# Shaping a nanobody against CutA1

Our target is the CutA1 divalent ion tolerance protein from Actinomycetes.

Target sequence: MCQVSDYVQVSTAAPSRDVAVELAQQAVGRRLAAGAQIVGPVTSVFWHLGEQGVGEEWQVLLYTTLARYPDLEACLHQAHPWTSPQVTAVPVVKGATGYLNWVSRTVDDA

Starting nanobody, numbered sequentially along the chain: QVQLVESGGGLVQPGRSLRLSCAASGYTGEIILMAWYRQAPGKQRELVASIYRSGVTAYADSVKGRFTISRDNGKNTVYLQMNSLKPEDTAVYYCNVNNEDYWGQGTQVTVSS

In silico complex, binder last:
Amino acid sequence: MCQVSDYVQVSTAAPSRDVAVELAQQAVGRRLAAGAQIVGPVTSVFWHLGEQGVGEEWQVLLYTTLARYPDLEACLHQAHPWTSPQVTAVPVVKGATGYLNWVSRTVDDA
Amino acid sequence: QVQLVESGGGLVQPGRSLRLSCAASGYTGEIILMAWYRQAPGKQRELVASIYRSGVTAYADSVKGRFTISRDNGKNTVYLQMNSLKPEDTAVYYCNVNNEDYWGQGTQVTVSS
């Protein structure tokens, strides 16, 4: 039997810091995520059009509830400059109660 | 129904300039991101430039410093100023809104001697 967390960390990658900030502001401003962190530049190794590439990207880490994730994904897709951007979620297995309550209040008070 | 109408293409010599425009109509909701794509014969459609309502932009490496994207939020219109054109820029240019699967007929840009 699989237990699903009520909270998720969502990540996406952006081609520049300014785009990463824009994505984070779109998500947080709509209360689809309670907060965001931008990590970068990071080195990205990937396949594109049958060729292996290396580049720089900025990772956007977003914190929200599982219930809000579908709307967050849709927002990121609409706002992302790439056609098929990475948008992935991992479960928050444990977290401090005050922090998780804050996440819930922030995205549920929208 | 969403309609995207591209214009401004033509046949030009290398080193010259063109300005493309695209008007979006019939779109319901906020247009967050507008973009230009291009497709050369036998190639996949590729992103050229994007612009957010805020004015934040992103460019493909192949056009940085030569192309400038801009938008008029009141008219839902996006522009592409293409300077220092090269034969490699030859393609049909398409605009796009919110990364959605709506496409117009595009506008042909041909750069040759």

Every structure and binding effect we discuss is a computational prediction, not a measurement.

## CDR1, CDR2 and the target's helices

We begin with I32R+S50R+S54I. In the binder, I32 rests against target Q26 and A79, S50 grazes target P81, and S54 hydrogen-bonds to target E22. Predicted affinity turns out far lower than for the starting design, which remains our baseline. No reliable pose emerges, so we can only suspect that the arginines are hard to accommodate and that the serine's hydrogen bond is missed.

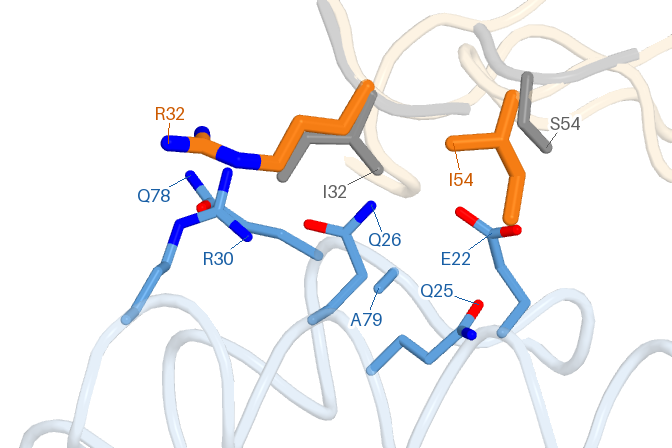
I32R and S54I overlaid on the baseline pose near target E22, Q26 and A79, with old side chains gray, new ones orange and target residues blue. Throughout, dashed lines are the polar contacts of just the one model drawn; some don't hold up in repeat predictions, and the text doesn't count them.

Next is Y52D+S54T+N99H. Y52 lies against target V19 and E22 and hydrogen-bonds to the A79 backbone, S54 bonds to target E22, and N99, in CDR3, bonds to the target backbone at H77, H80 and W82. Benchmarked against the baseline, this variant ranks lower for predicted binding. The nanobody docks differently: D52 forms a salt bridge with target R30, T54 brushes that arginine, and H99 leans on target H77. The new charge pair apparently cannot replace the original network.

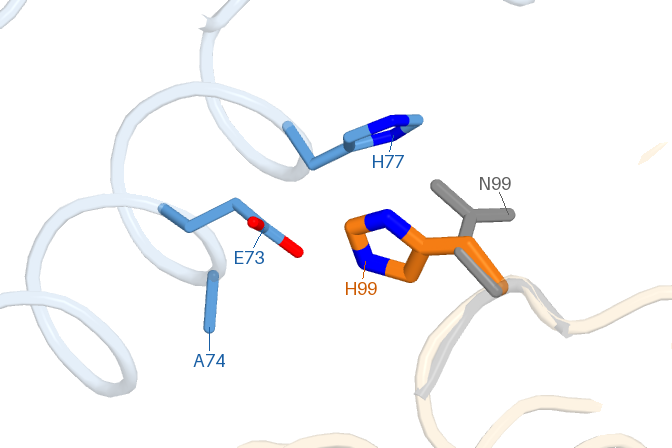
N99H near target E73, A74 and H77, with the old binder overlaid on the new pose.

## CDR3 and the edge of CDR1

Now take G29D+S50G+N99K. G29 has no lasting target contact, S50 skims target P81, and N99 holds those backbone bonds. Per the model, binding moves upward, giving us a new baseline.

K99 keeps the bonds and adds packing against target Q78, H80 and T83. Target P81 gains contact with binder A58 and a backbone hydrogen bond from framework Y37. Lysine's long chain and charged tip plausibly suit a cluster of backbone carbonyls, but D29 and G50 could contribute too, though neither steadily touches the target.

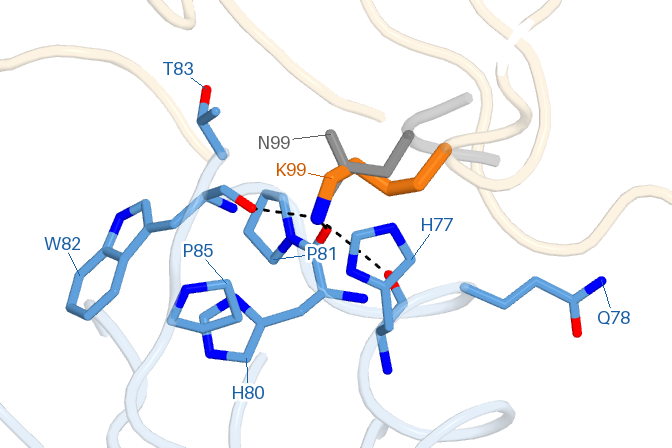
N99K beside target H77, Q78, H80, W82 and T83.

What about T28D, at a CDR1 position with no steady target contact? Predicted binding comes out about equal to the baseline, which we keep. The aspartate finds no partner either, probably because it sits too far away.

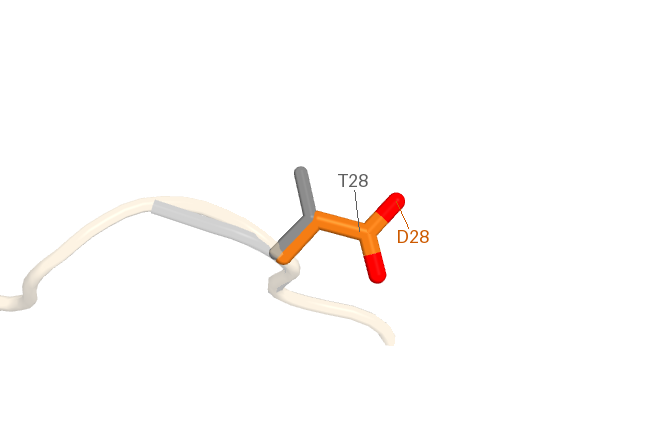
T28D, with no target residue close enough to be drawn.

In E30K+Y52F+K99R, we change a glutamate that grazes target R30, the tyrosine bonded to target A79, and our backbone-binding lysine. Computed affinity turns out lower. K30 has no steady partner, and F52 retains packing but cannot make the hydrogen bond. R99 touches the target broadly, trading the H77 backbone bond for one to T83. Broader contact, it seems, need not make up for particular lost bonds.

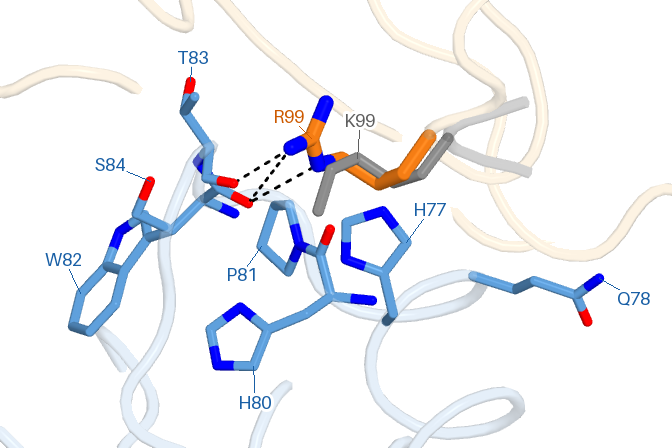
K99R among target H77, H80, W82 and T83.

## Facing target V19, A79 and P81

Consider Y52H+T57R+A58S, all in CDR2. Y52 spans target V19, E22 and A79, T57 brushes target V19, and A58 meets target P81. Against the baseline, the variant ranks far lower for predicted binding. It cannot be placed with confidence, so contacts offer no explanation, though histidine may be too short to do tyrosine's job.

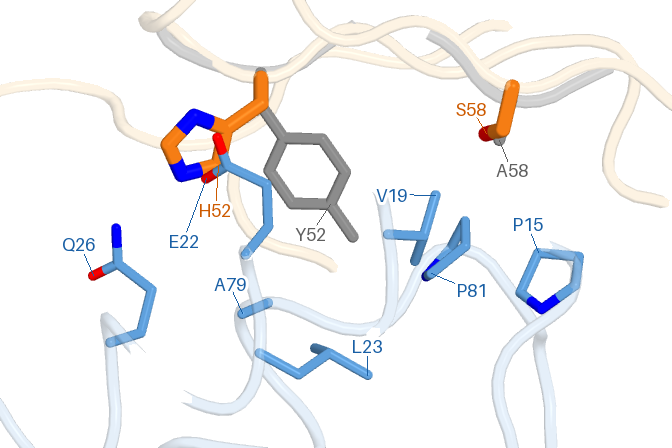
Y52H and A58S overlaid on the baseline pose near target V19, E22, A79 and P81.

L33A shortens a CDR1 leucine that rests on target P81. Modelled binding moves downward. A33 has no steady contact, binder Y37 loses its bond to target P81, and K99 loses its packing against target H80. In this setting, the leucine seems to help seat the target loop.

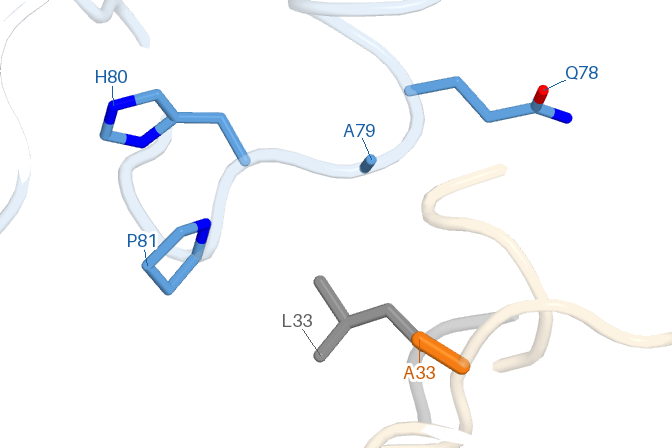
L33A near target A79, H80 and P81.

With L33V+Y52N+T57I, we alter that leucine, the tyrosine reaching target A79, and the threonine skimming target V19. Predicted binding comes out far weaker than for the baseline. There is no trustworthy pose to inspect, but shrinking binder positions 33 and 52 together may remove too much packing.

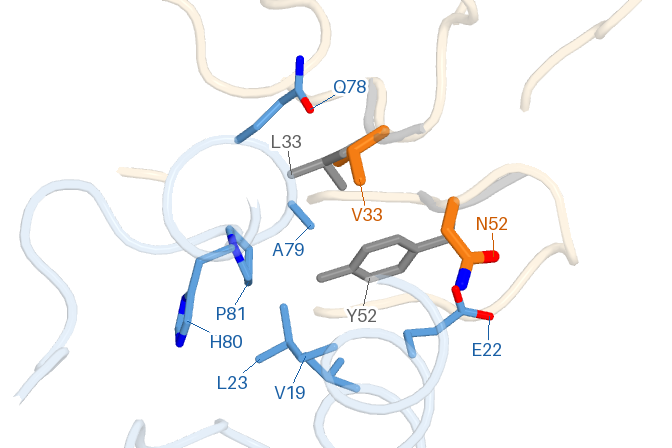
Y52N and L33V overlaid on the baseline pose near target V19, E22, A79 and P81.

Next comes I32L+Y52R+N98Y. Here I32 touches target Q26, R30 and A79, Y52 lies across target V19 and E22, and N98 meets target Q78. Predicted affinity turns out far lower, and the docking is unresolved. You might expect arginine to pair with target E22, but a flexible, charged chain may be a poor substitute for a flat ring.

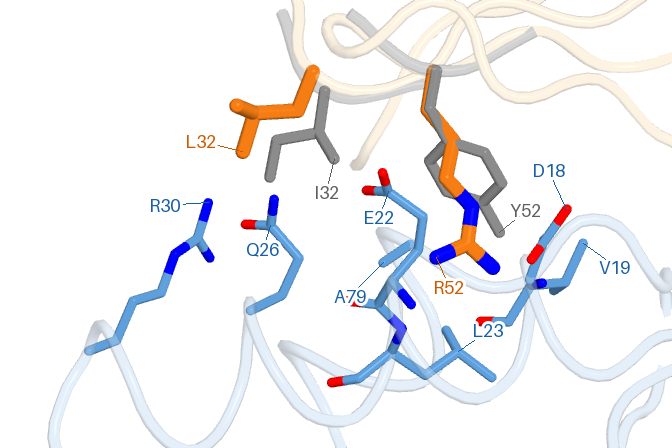
Y52R and I32L overlaid on the baseline pose near target V19, E22, Q26 and A79.

I32L+A58D+N98A changes the same isoleucine, the alanine on target P81 and the asparagine on target Q78. This variant ranks below the baseline for computed binding. L32 keeps target Q26 and A79, D58 meets target P15 instead of P81, and A98 only grazes target Q78. Binder Y37's bond to target P81 and K99's packing on target H80 also go. A carboxylate is probably ill suited to this proline-lined patch.

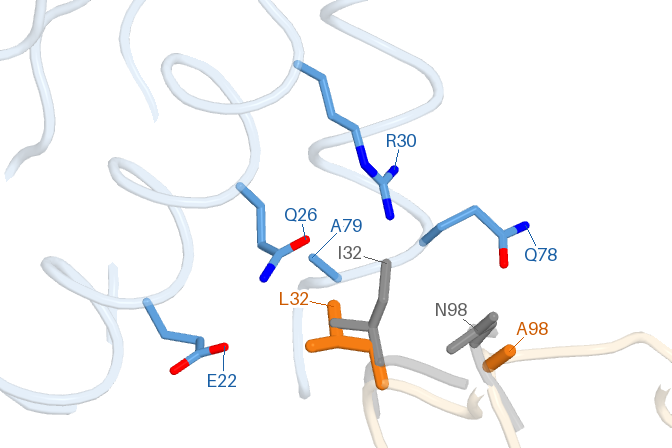
I32L and N98A near target Q26, R30, Q78 and A79.

Then we have Y52I+S54Y+N98Y, replacing the residues that bond to target A79 and E22 and lean on target Q78. Per the model, binding moves sharply downward. No dependable pose results, although losing those hydrogen bonds while adding bulky rings is a plausible cause.

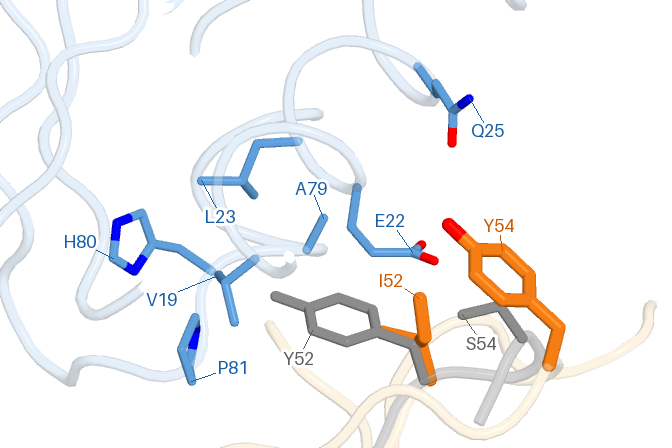
Y52I and S54Y overlaid on the baseline pose near target V19, E22 and A79.

## Around the target loop from H80 to W82

Now consider I32L+G50W+A58Y. I32 contacts target Q26, R30 and A79, G50 has no steady contact, and A58 sits against target P81. Predicted binding comes out stronger, and this becomes the baseline.

W50 covers target A79, H80 and P81, while Y58 meets target P15, P81 and W82 and hydrogen-bonds to W82. L32 now only skims target Q26, binder L33 and Y37 let go of target P81, and N98 trades packing on target Q78 for a bond through its own backbone. Aromatic faces pair well with proline rings, which probably outweighs the losses.

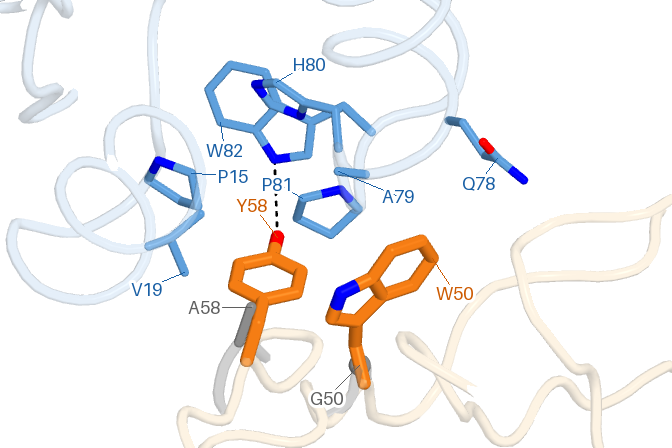
A58Y and G50W beside target P15, A79, H80, P81 and W82.

From there, W50S+V56I+K99R changes the tryptophan over target P81, a valine against target D18 and V19, and the backbone-binding lysine. Computed affinity turns out far lower. S50 scarcely reaches target P81, whereas I56 adds target E22 to its contacts and R99 preserves the backbone bonds. Binder N98 reverts to packing against target Q78. The missing tryptophan is the likeliest cause, though it is not isolated here.

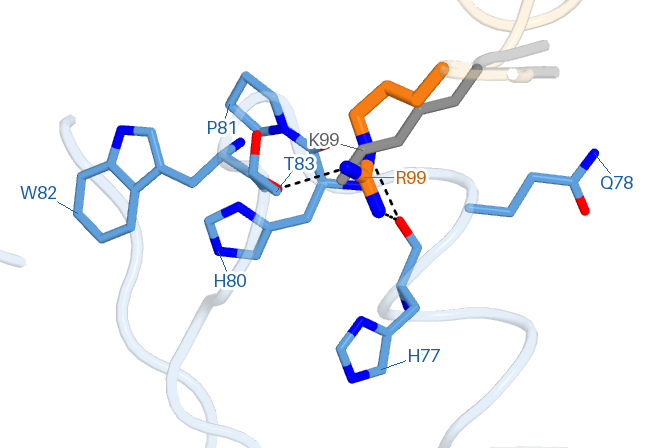
K99R near target H77, H80, P81 and W82.

We return to L33A, with the leucine now resting against target A79. Benchmarked against the baseline, the variant ranks higher for predicted binding, and we carry it forward. A33 has no steady contact, but neighboring L32 gains one with target A79.

Notice that the same mutation has given opposite results. Perhaps W50 has taken over the leucine's job on target P81, and trimming position 33 now lets its neighbors settle.

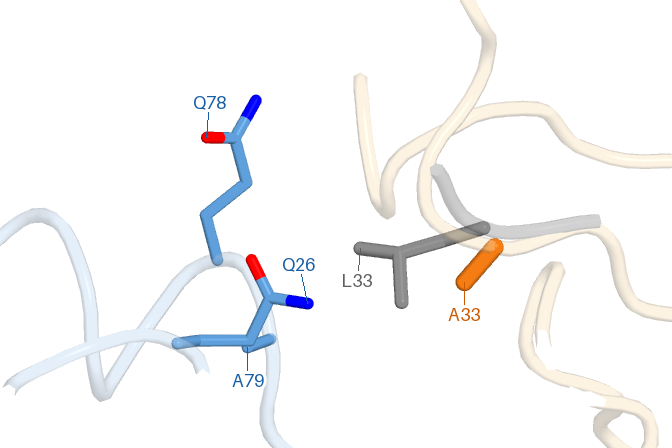
L33A near target Q26, Q78 and A79.

## Across the CDR2 face

Take S54Q+V56I+Y58N. S54 bonds to target E22, V56 touches target D18 and V19, and Y58 spans target P15, P81 and W82. Modelled binding moves steeply downward. I56 keeps the valine's partners, but Q54 merely brushes target E22, and N58 loses target W82 altogether. Both replacements are polar, yet they probably have the wrong reach for these hydrogen bonds.

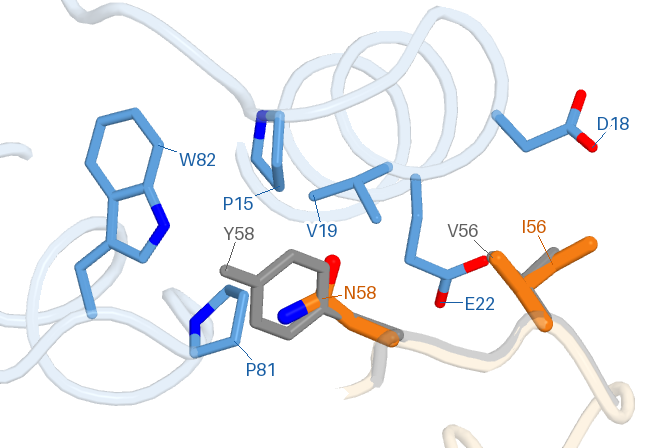
Y58N and V56I near target P15, D18, V19, P81 and W82.

Y52I+Y58F+K99S changes the tyrosines bonded to target A79 and W82, along with the lysine holding the target backbone at H77, H80 and W82. Predicted binding comes out far weaker than for the baseline.

The pose shifts, with I52 against target E22, Q26 and A79, and F58 against target P15, S16 and V19. S99 touches target H77 but bonds only to H80. New contacts, including a salt bridge from binder E30 to target R30, apparently cannot offset the lost hydrogen bonds.

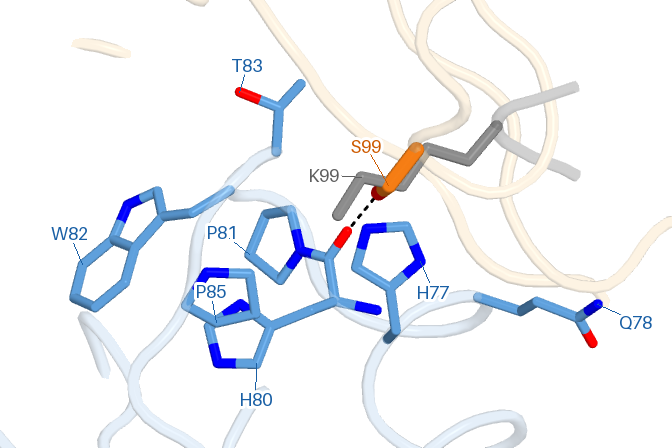
K99S beside target H77, H80 and W82.

Y52F alone removes just the hydroxyl from the tyrosine bonded to the target's A79 backbone. Predicted affinity turns out lower. The ring still lies against target V19, E22 and A79, but the bond is gone, and binder L32 loses target Q26 and A79. This suggests that the hydroxyl helps position the binder beyond its own contact.

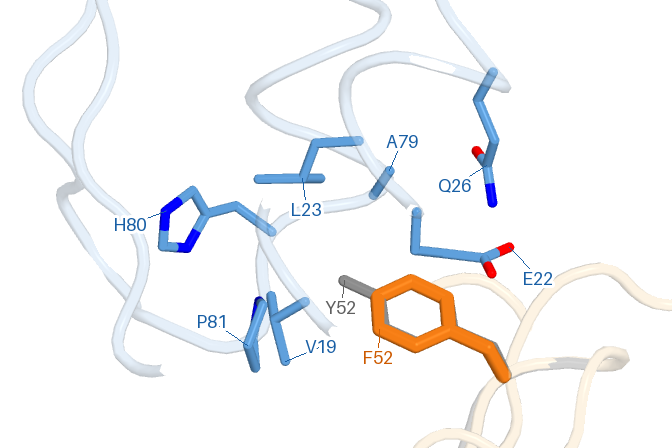
Y52F near target V19, E22, Q26 and A79.

W50A removes the ring covering target A79, H80 and P81. This variant ranks far below the baseline for computed binding. A50 makes no lasting contact, Y58 loses target W82, and K99 loses target Q78. CDR1 picks up contacts with target Q26, R30 and C75, without compensating. We can infer that the tryptophan both packs directly and supports its neighbors' contacts.

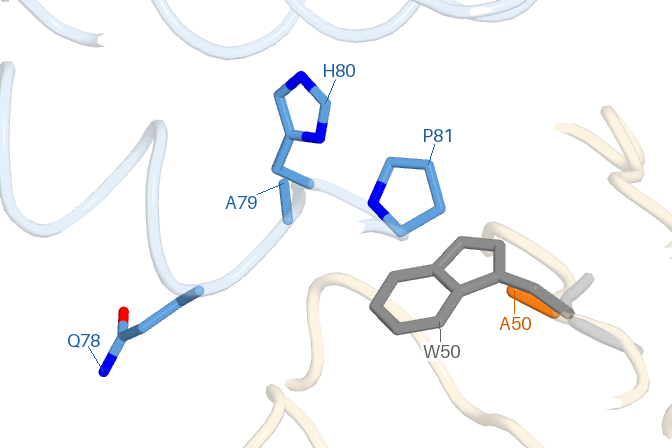
W50A beside target A79, H80 and P81.

In L32V+T57M+Y58W, the leucine touches target Q26 and A79, the threonine grazes target V19, and the tyrosine spans target P15, P81 and W82. Per the model, binding moves downward. V32 retains only target Q26, M57 has no steady partner, and W58 retains only target P15. The larger ring probably cannot reproduce tyrosine's fit.

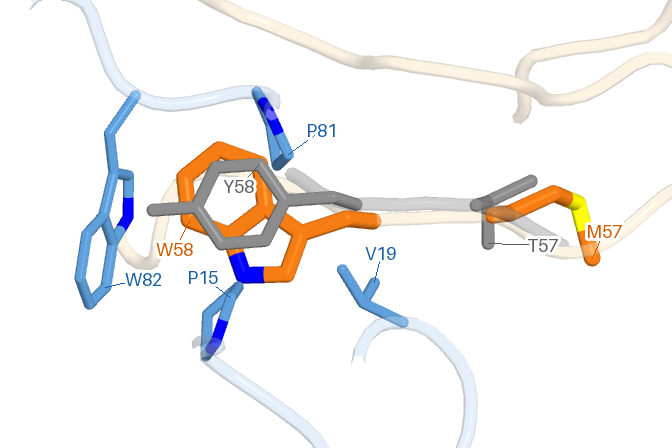
Y58W and T57M near target P15, V19, P81 and W82.

## The whole interface

Our best design carries G29D+I32L+L33A+S50W+A58Y+N99K relative to the start. Its predicted binding is far better, and its interface is modelled with confidence.

Final sequence: QVQLVESGGGLVQPGRSLRLSCAASGYTDEILAMAWYRQAPGKQRELVAWIYRSGVTYYADSVKGRFTISRDNGKNTVYLQMNSLKPEDTAVYYCNVNKEDYWGQGTQVTVSS

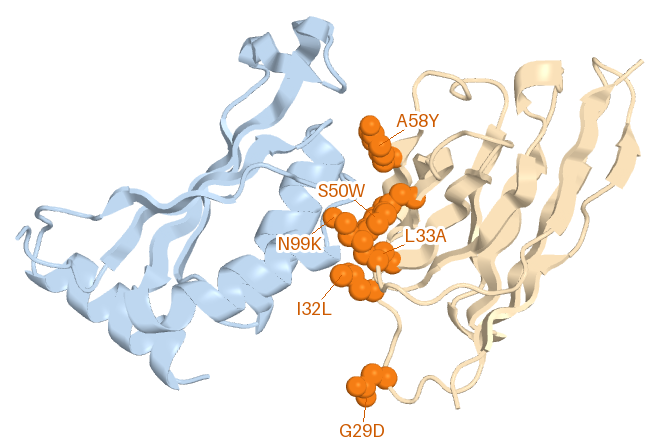
The final complex, with the target pale blue, the binder pale orange and side chains that differ from the start as orange spheres.

So what does this target want? The predictions favor an aromatic CDR2 face: tryptophan at 50 over target A79, H80 and P81, tyrosine at 52 linking target V19 and E22 to the A79 backbone, and tyrosine at 58 against target P15, P81 and W82. Single mutations support W50 and Y52, while the case for Y58 rests on combined changes.

Around that core, with less direct evidence, they favor lysine at 99 for the target backbone at H77, H80 and W82, serine at 54 for target E22, and asparagine at 98 against target Q78. Aliphatic side chains complete the surface, with L32 on target Q26 and A79, V56 on target D18 and V19, and framework L47 on target P81.

The predictions disfavor shrinking W50, replacing either tyrosine even with another aromatic, and giving up these hydrogen bonds for a salt bridge to target R30. At binder position 33, they favor alanine only in the design that already has the aromatic face, so judge each side chain together with its neighbors.